Side-chain changes in a minibinder for RNA 2',3'-cyclic phosphodiesterase

The target was RNA 2',3'-cyclic phosphodiesterase from Bacillaceae. Its site consisted mainly of strands and loops, with aromatic, aliphatic and positively charged side chains.

Target sequence: MAEQTHYFLAVPIPGHIREMLSDWCNRLKDQFPFKSWVHPEDFHLTLAFLGQTEEVILERIQEEMQIISDQTNTFDLTMNGIGIFGREEAPRIFWAGVEGSEELNALQKKVHSVCTEIGFSLDNRPYNPHITLARRWKGQEDYKKLQIDLFNQSQENTSFRCEEIVLYQTHLKRTPKYEKISRFRFIE

Starting binder, 63 residues: MNHLTFPEFQERLVAAYKREFPGDTLDELKDKFFLLVDLFLPTQDGGTEEQNEDIDYYMSQLS

Co-folded model of the target and the binder:
Amino acid sequence: MAEQTHYFLAVPIPGHIREMLSDWCNRLKDQFPFKSWVHPEDFHLTLAFLGQTEEVILERIQEEMQIISDQTNTFDLTMNGIGIFGREEAPRIFWAGVEGSEELNALQKKVHSVCTEIGFSLDNRPYNPHITLARRWKGQEDYKKLQIDLFNQSQENTSFRCEEIVLYQTHLKRTPKYEKISRFRFIE
Amino acid sequence: MNHLTFPEFQERLVAAYKREFPGDTLDELKDKFFLLVDLFLPTQDGGTEEQNEDIDYYMSQLS
Repeated sequence: MAEQTHYFLAVPIPGHIREMLSDWCNRLKDQFPFKSWVHPEDFHLTLAFLGQTEEVILERIQEEMQIISDQTNTFDLTMNGIGIFGREEAPRIFWAGVEGSEELNALQKKVHSVCTEIGFSLDNRPYNPHITLARRWKGQEDYKKLQIDLFNQSQENTSFRCEEIVLYQTHLKRTPKYEKISRFRFIE
Repeated sequence: MNHLTFPEFQERLVAAYKREFPGDTLDELKDKFFLLVDLFLPTQDGGTEEQNEDIDYYMSQLS
């Protein structure tokens, strides 16, 4: 059978943040029983989901990402604690957030516009940047927001440099699952 | 290229996963489904109630 393969554009997470997030996950696993926890090499900050995409369209995407990256200066992002998506009593997504960033929002807007011009149907709702840590609540009791609020208060907010866009390909039978296909470095 | 609505995307995932991963347990199929739903909806604030109901519906179709 042909493997299900999808593509997405994202900001990669640097090693020191991957290590910090891995430490968070290890400390939280027993109290917050999610079914699956993301491998540290798979952490990313999504800009656009492309789905199954033909090679000629991927080539055009790569050309446009090079143009965007050639016009983009590096910028810093600051981590901003843990949150959830989905139902409050049984979250679907457990994620690490970043503080509001005009540079990140502008970048995402450019990427979104280019992908829409090429023909992708992308979500038009406001961008909510996040780094997925875990998926699918398995706890017998309801998720407790207060316990995460306390964890968030105890953490120092670390920053990292956003330096590139990466085109990723999914490999659902592997761990880690995401292959870096191409990298588009920003100007310093 | 992704021209799909969220329900259409989910419907295609369910059809593809049973075919492509016939050896997977139900939990393994659910994990793959959630992963791609997360990738599809990265700009959401947790999804609307309608989208959560869609996720529940299509998740049930994996069994």

All structures and outcomes here came from predicted interfaces and their scores, not from measurements. Each design was made from the best design so far, and its changes were kept only if it scored higher.

Changing binder Leu13 to Gly and Asp56 to Phe lowered predicted affinity. Leu13 had only grazed target His6, but Asp56 had formed a salt bridge with target Arg87. Neither replacement held a steady contact, and the binder shifted, losing its N-terminal hydrogen bonds to target Gly119 and Ser121.

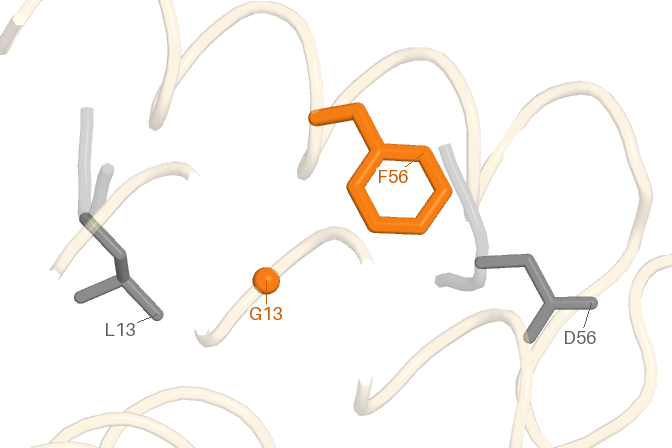
Leu13 to Gly and Asp56 to Phe, with the old binder overlaid on the new pose; old side chains are gray, new ones orange and target residues blue, though none is near enough here. These views use one predicted model apiece and draw its polar contacts as dashes; a bond that most other predictions lack is treated as absent in the text.

Thr43 to Val with Gln44 to Ala scored far below the start. In this binder loop, Gln44 had hydrogen-bonded to target Arg125, which alanine's side chain cannot do. The variant could not be placed reliably, so the cause remained uncertain.

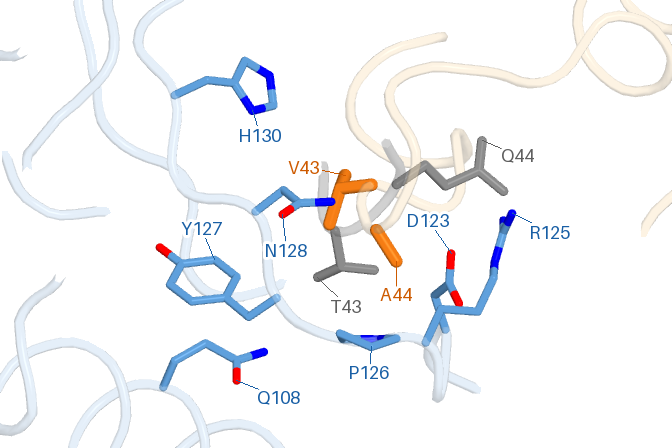
Thr43 to Val and Gln44 to Ala, overlaid on the earlier pose near target Arg125, Tyr127 and Asn128.

Phe34 to Ile, Leu39 to Met and Asn52 to Leu had a strongly negative predicted effect. In the binder's second helix, Phe34 had rested against target Arg92 and Arg136, and Leu39 against target Phe8 and Phe49. Binder Asn52 had hydrogen-bonded to target Arg92. No dependable complex emerged to show which mattered.

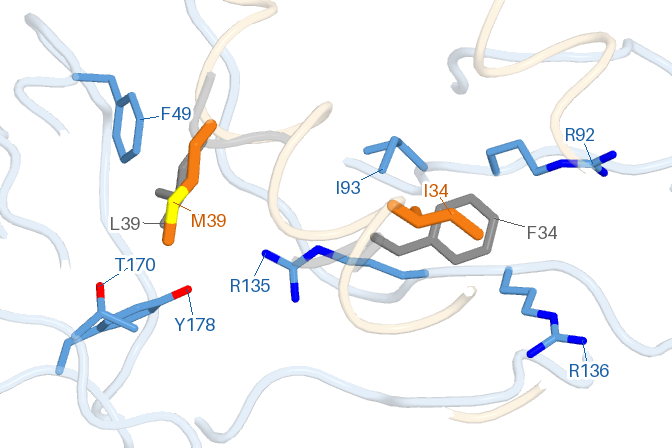
Leu39 to Met and Phe34 to Ile, with target Phe49, Arg92 and Arg136.

Arg19 to Met with Ile55 to Ala was inferior by the score. Position 19 had little contact, whereas Ile55, in the third helix, had leaned on target Arg92. Alanine hardly reached it, suggesting a loss of useful packing.

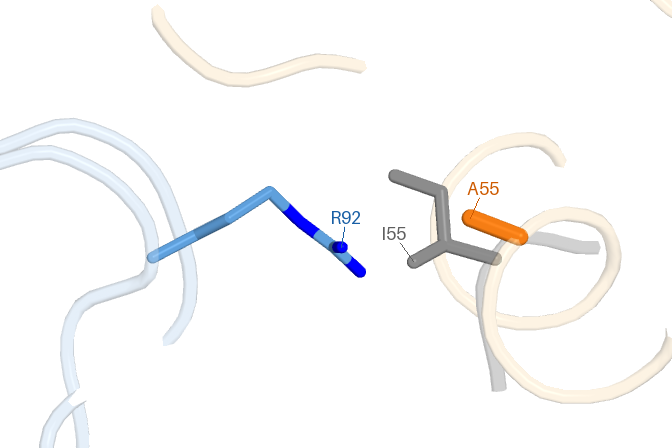
Ile55 to Ala beside target Arg92.

Predicted affinity fell with Ala16 to His, Asp45 to Leu and Asp56 to Gln. His16 made no lasting contact, and Leu45 gained a backbone hydrogen bond to target Gly86. However, binder positions 49 and 56 lost their salt bridges to target Arg87, a plausible cost.

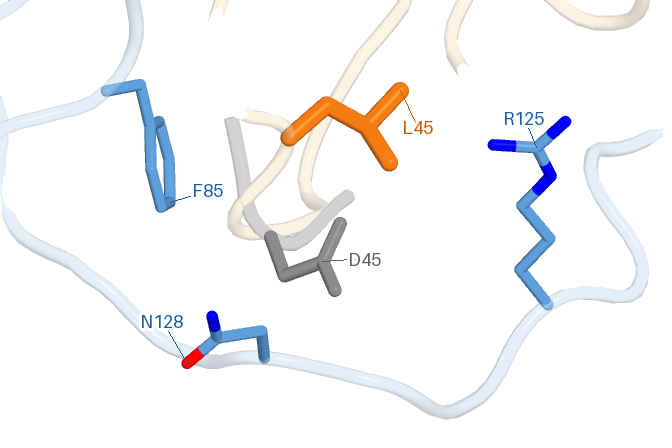
Asp45 to Leu, with target Phe85, Arg125 and Asn128.

Tyr17 to Leu scored far above the start and was carried forward. This first-helix tyrosine had lain against target Gln4 and Leu172; leucine merely brushed the latter, while binder Asn52 gained contact with target Arg87. The smaller side chain may have let the binder settle better, but the contacts did not explain so large a gain.

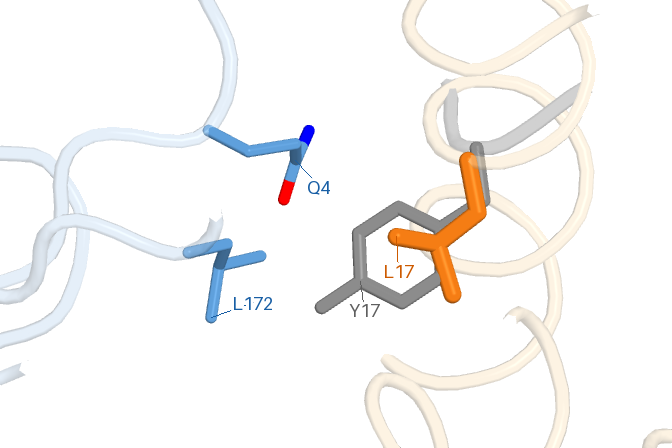
Tyr17 to Leu near target Gln4 and Leu172.

Lys30 to Asp with Asn52 to Trp scored below the best design so far. Asp30 removed a positive charge near target Arg136 but scarcely reached that residue. Trp52 exchanged contact with target Arg87 for Phe85, Gly86 and Arg92, and the binder's N-terminus lost backbone hydrogen bonds, perhaps outweighing the local gains.

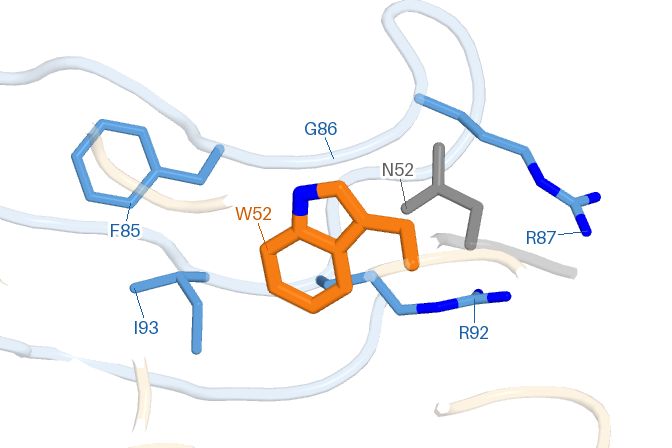
Asn52 to Trp, with target Phe85, Gly86, Arg87 and Arg92.

With Lys32 to Phe, predicted affinity fell sharply. The second-helix lysine had lain against target Leu172, probably using its flexible hydrocarbon stem. The rigid ring lost that contact and only skimmed target Arg136, while binder Met1 lost contacts with target Gln52, Ile57 and Phe120.

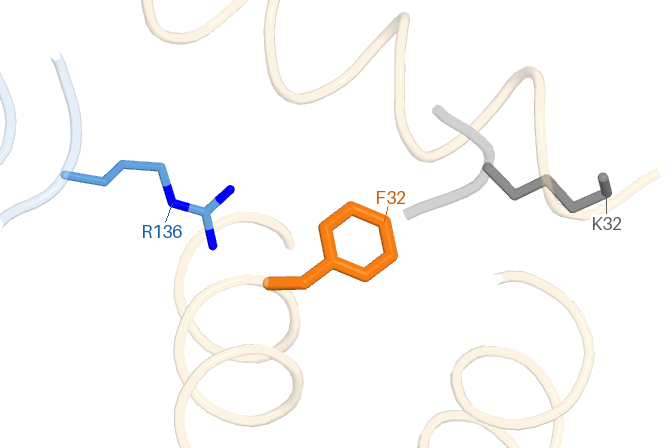
Lys32 to Phe near target Arg136, with the old binder overlaid on the new pose.

Leu36 to Met, Phe40 to Tyr and Asn52 to Glu had a positive predicted effect, and all were kept. Met36 retained contact with target His6 and also reached Phe49 and Leu172. Binder Tyr40 stayed against target Phe49, and binder Glu52 added a salt bridge to target Arg92. Packing and charge pairing could each have contributed.

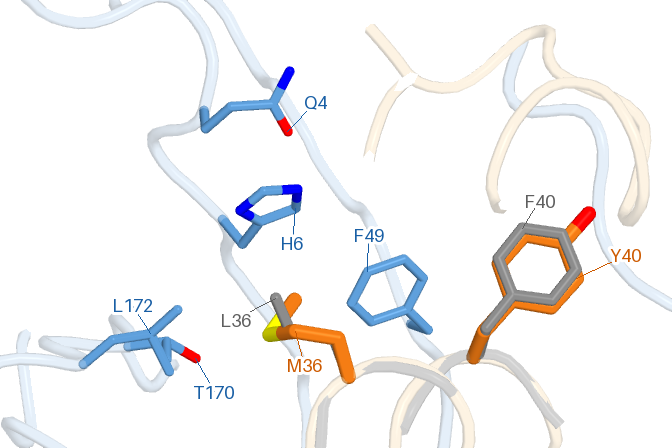
Leu36 to Met and Phe40 to Tyr, with target His6, Phe49 and Leu172.

Reverting Glu52 to Asn lowered the score. A hydrogen bond replaced the salt bridge to target Arg92, and contact with target Gly86 disappeared. This isolated a benefit of glutamate, probably its negative charge.

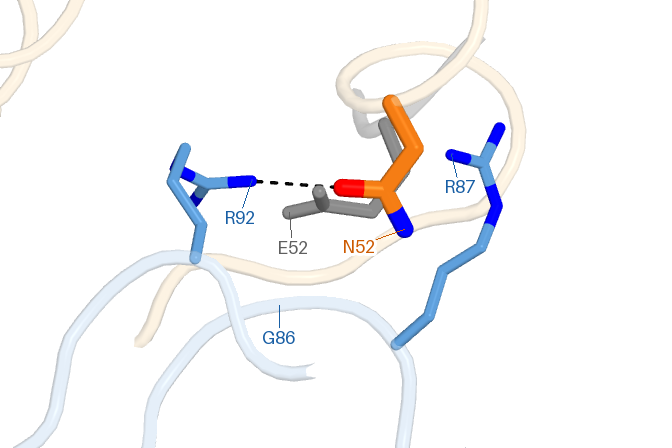
Glu52 to Asn, with target Gly86, Arg87 and Arg92.

His3 to Thr, Lys30 to Glu and Phe34 to Met left predicted affinity about level and were not kept. Thr3 lost a hydrogen bond to target Gly119, Glu30 paired with target Arg136, and Met34 preserved the ring's contacts with target Arg92 and Arg136. Gains and losses may have cancelled.

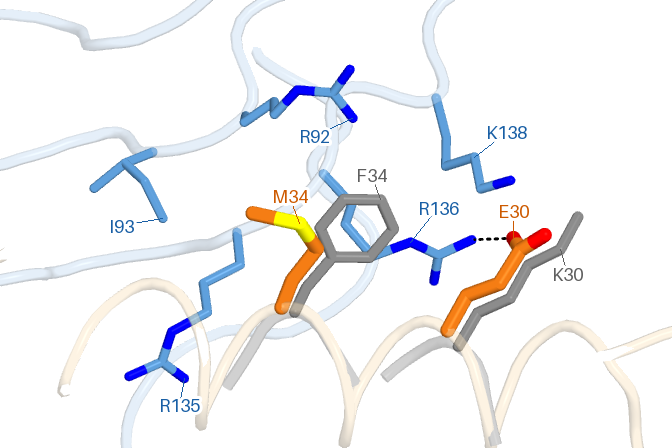
Phe34 to Met and Lys30 to Glu near target Arg92 and Arg136.

Phe21 to Lys with Thr43 to Asp was far inferior by the score. Phe21 had covered target Leu172 and Lys173, while Thr43 had nestled against the target loop from Arg125 to Tyr127. Charges may have suited these packed positions poorly, though no trustworthy arrangement was predicted.

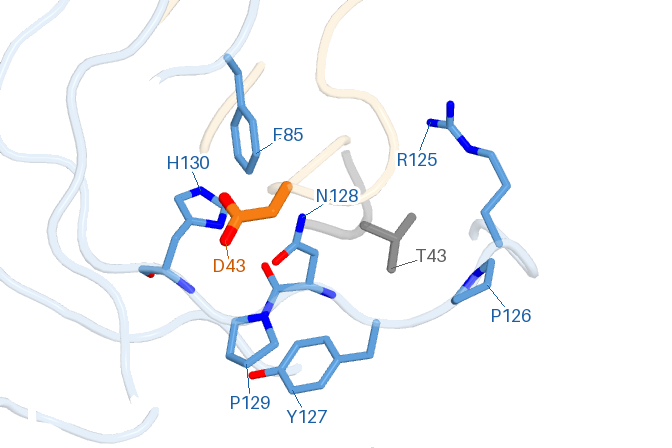
Thr43 to Asp, overlaid on the earlier pose near target Arg125, Pro126 and Tyr127.

Leu35 to Trp with Glu53 to Trp lowered predicted affinity greatly. Position 53 remained peripheral. Trp35 kept leucine's contacts with target Arg135 and Lys177 but lost Leu172 and Tyr178, and binder Asp38 lost its hold on target Thr132. The large ring probably fitted poorly there.

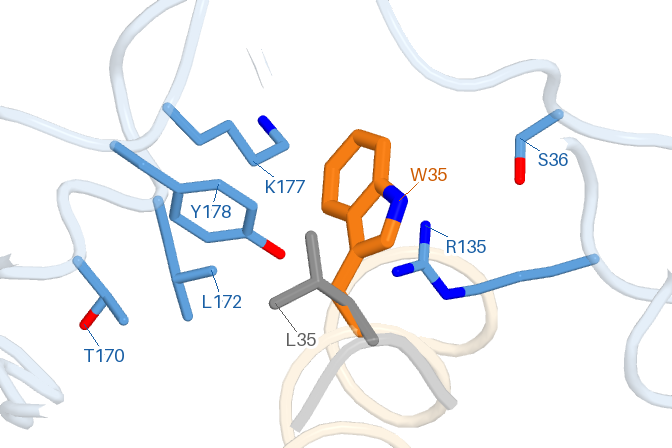
Leu35 to Trp, with target Arg135, Leu172, Lys177 and Tyr178.

The predicted effect of Phe21 to Tyr, Lys30 to Glu and Gln51 to Asp was negative. Glu30 and Asp51 formed salt bridges with target Arg136 and Arg125, respectively. Yet Tyr21 lost contact with target Leu172, and binder Thr43 lost its hydrogen bond to target Asp123. Added charge pairs did not guarantee a higher score.

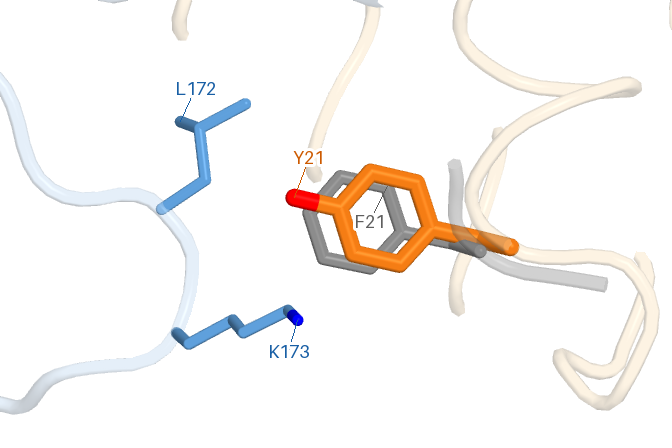
Phe21 to Tyr beside target Leu172 and Lys173.

With His3 to Asn and Pro42 to Ser, predicted affinity rose, giving a new best design so far. Asn3 kept the hydrogen bond to target Gly119 and added another to the backbone of target Ser121. At the second helix's end, Ser42 hydrogen-bonded to target Thr46, which proline had only rested against. Neighbouring binder Thr43 gained a backbone hydrogen bond to target Asn128. Neither change was tested alone.

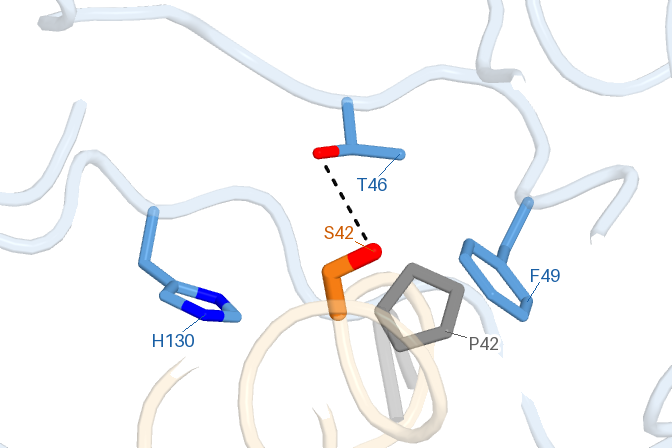
Pro42 to Ser, with target Thr46, Phe49 and His130.

Asp38 to Gln, Asp45 to Thr and Glu52 to Tyr scored below that design. Gln38 lost the hydrogen bond to target Thr132 and the salt bridge to target Arg135, while Thr45 and Tyr52 gave up salt bridges to target Arg92. Removing acids probably weakened the match to this basic surface.

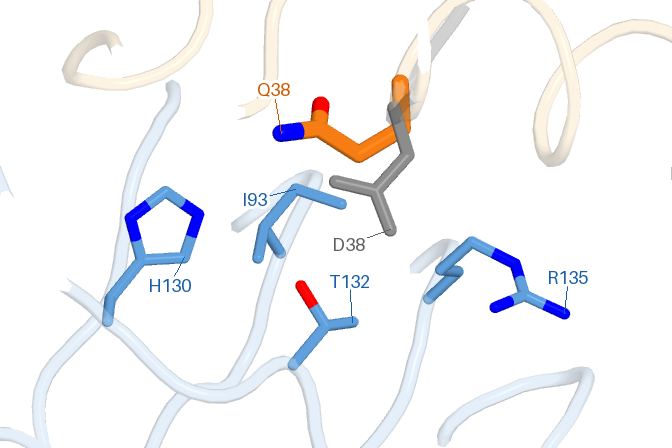
Asp38 to Gln, with target Ile93, Thr132 and Arg135.

Phe9 to Trp, Asp27 to Ser and Thr43 to Ser had a large negative predicted effect. Phe9 had touched target Phe49, Asp27 had paired with target Lys35 and Arg136, and Thr43 had fitted against target Thr46, Leu47 and Tyr127. The new placement was too uncertain to reveal what was lost.

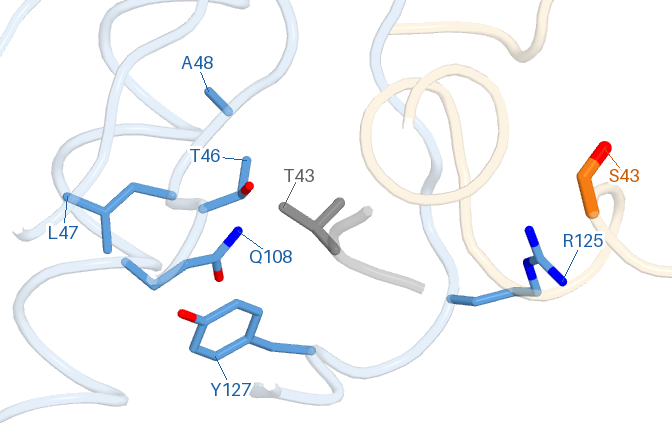
Thr43 to Ser, overlaid on the earlier pose near target Thr46, Leu47 and Tyr127.

Asp31 to Ala with Ile55 to Leu scored far below the best design so far. Leu55 still met target Arg92, but Ala31 lost the salt bridges to target Lys35 and Arg136, making it the likelier cause. Binder Asn3 also lost its hydrogen bonds to the target backbone.

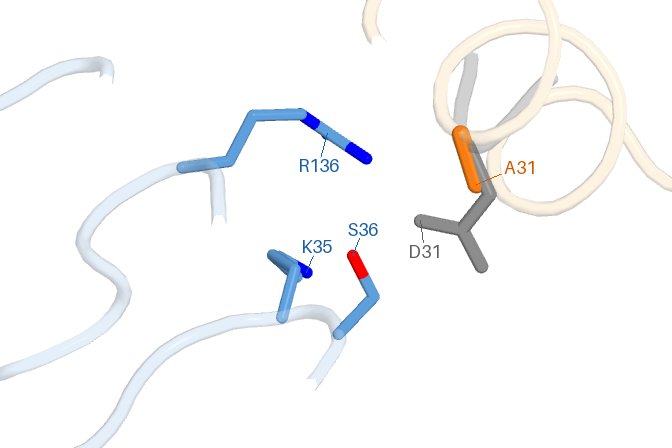
Asp31 to Ala, with target Lys35, Ser36 and Arg136.

The best design overall combined Tyr17 to Leu, Leu36 to Met, Phe40 to Tyr, Asn52 to Glu, His3 to Asn and Pro42 to Ser. It scored far above the start, with a confidently predicted interface.

Final sequence: MNNLTFPEFQERLVAALKREFPGDTLDELKDKFFLMVDLYLSTQDGGTEEQEEDIDYYMSQLS

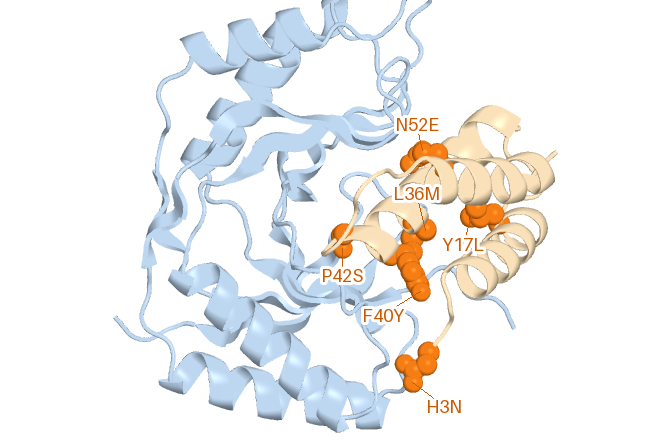
The final complex, with the target pale blue, the binder pale orange and side chains that differ from the start as orange spheres.

The predictions favored acids facing the target's basic residues: binder Asp27 and Asp31 at target Lys35 and Arg136, binder Asp38 at target Arg135, binder Asp45 and Glu52 at target Arg92, and binder Glu49 and Asp56 at target Arg87. Of these, only Glu52 was tested alone.

They also favored close nonpolar packing from binder Phe21, Leu35, Met36, Leu39 and Tyr40 around target Phe49, Leu172 and their neighbours, with leucine over tyrosine at binder position 17 and lysine over phenylalanine at 32. Small polar residues, binder Asn3, Ser42 and Thr43, supplied hydrogen bonds. Designs scored lower when they removed paired acids, put tryptophan at 35 or 52, or replaced Thr43, although these changes always came with others. Several lower-scoring designs also loosened the binder's N-terminus from the target, so the predictions favored preserving those contacts even when a change lay elsewhere.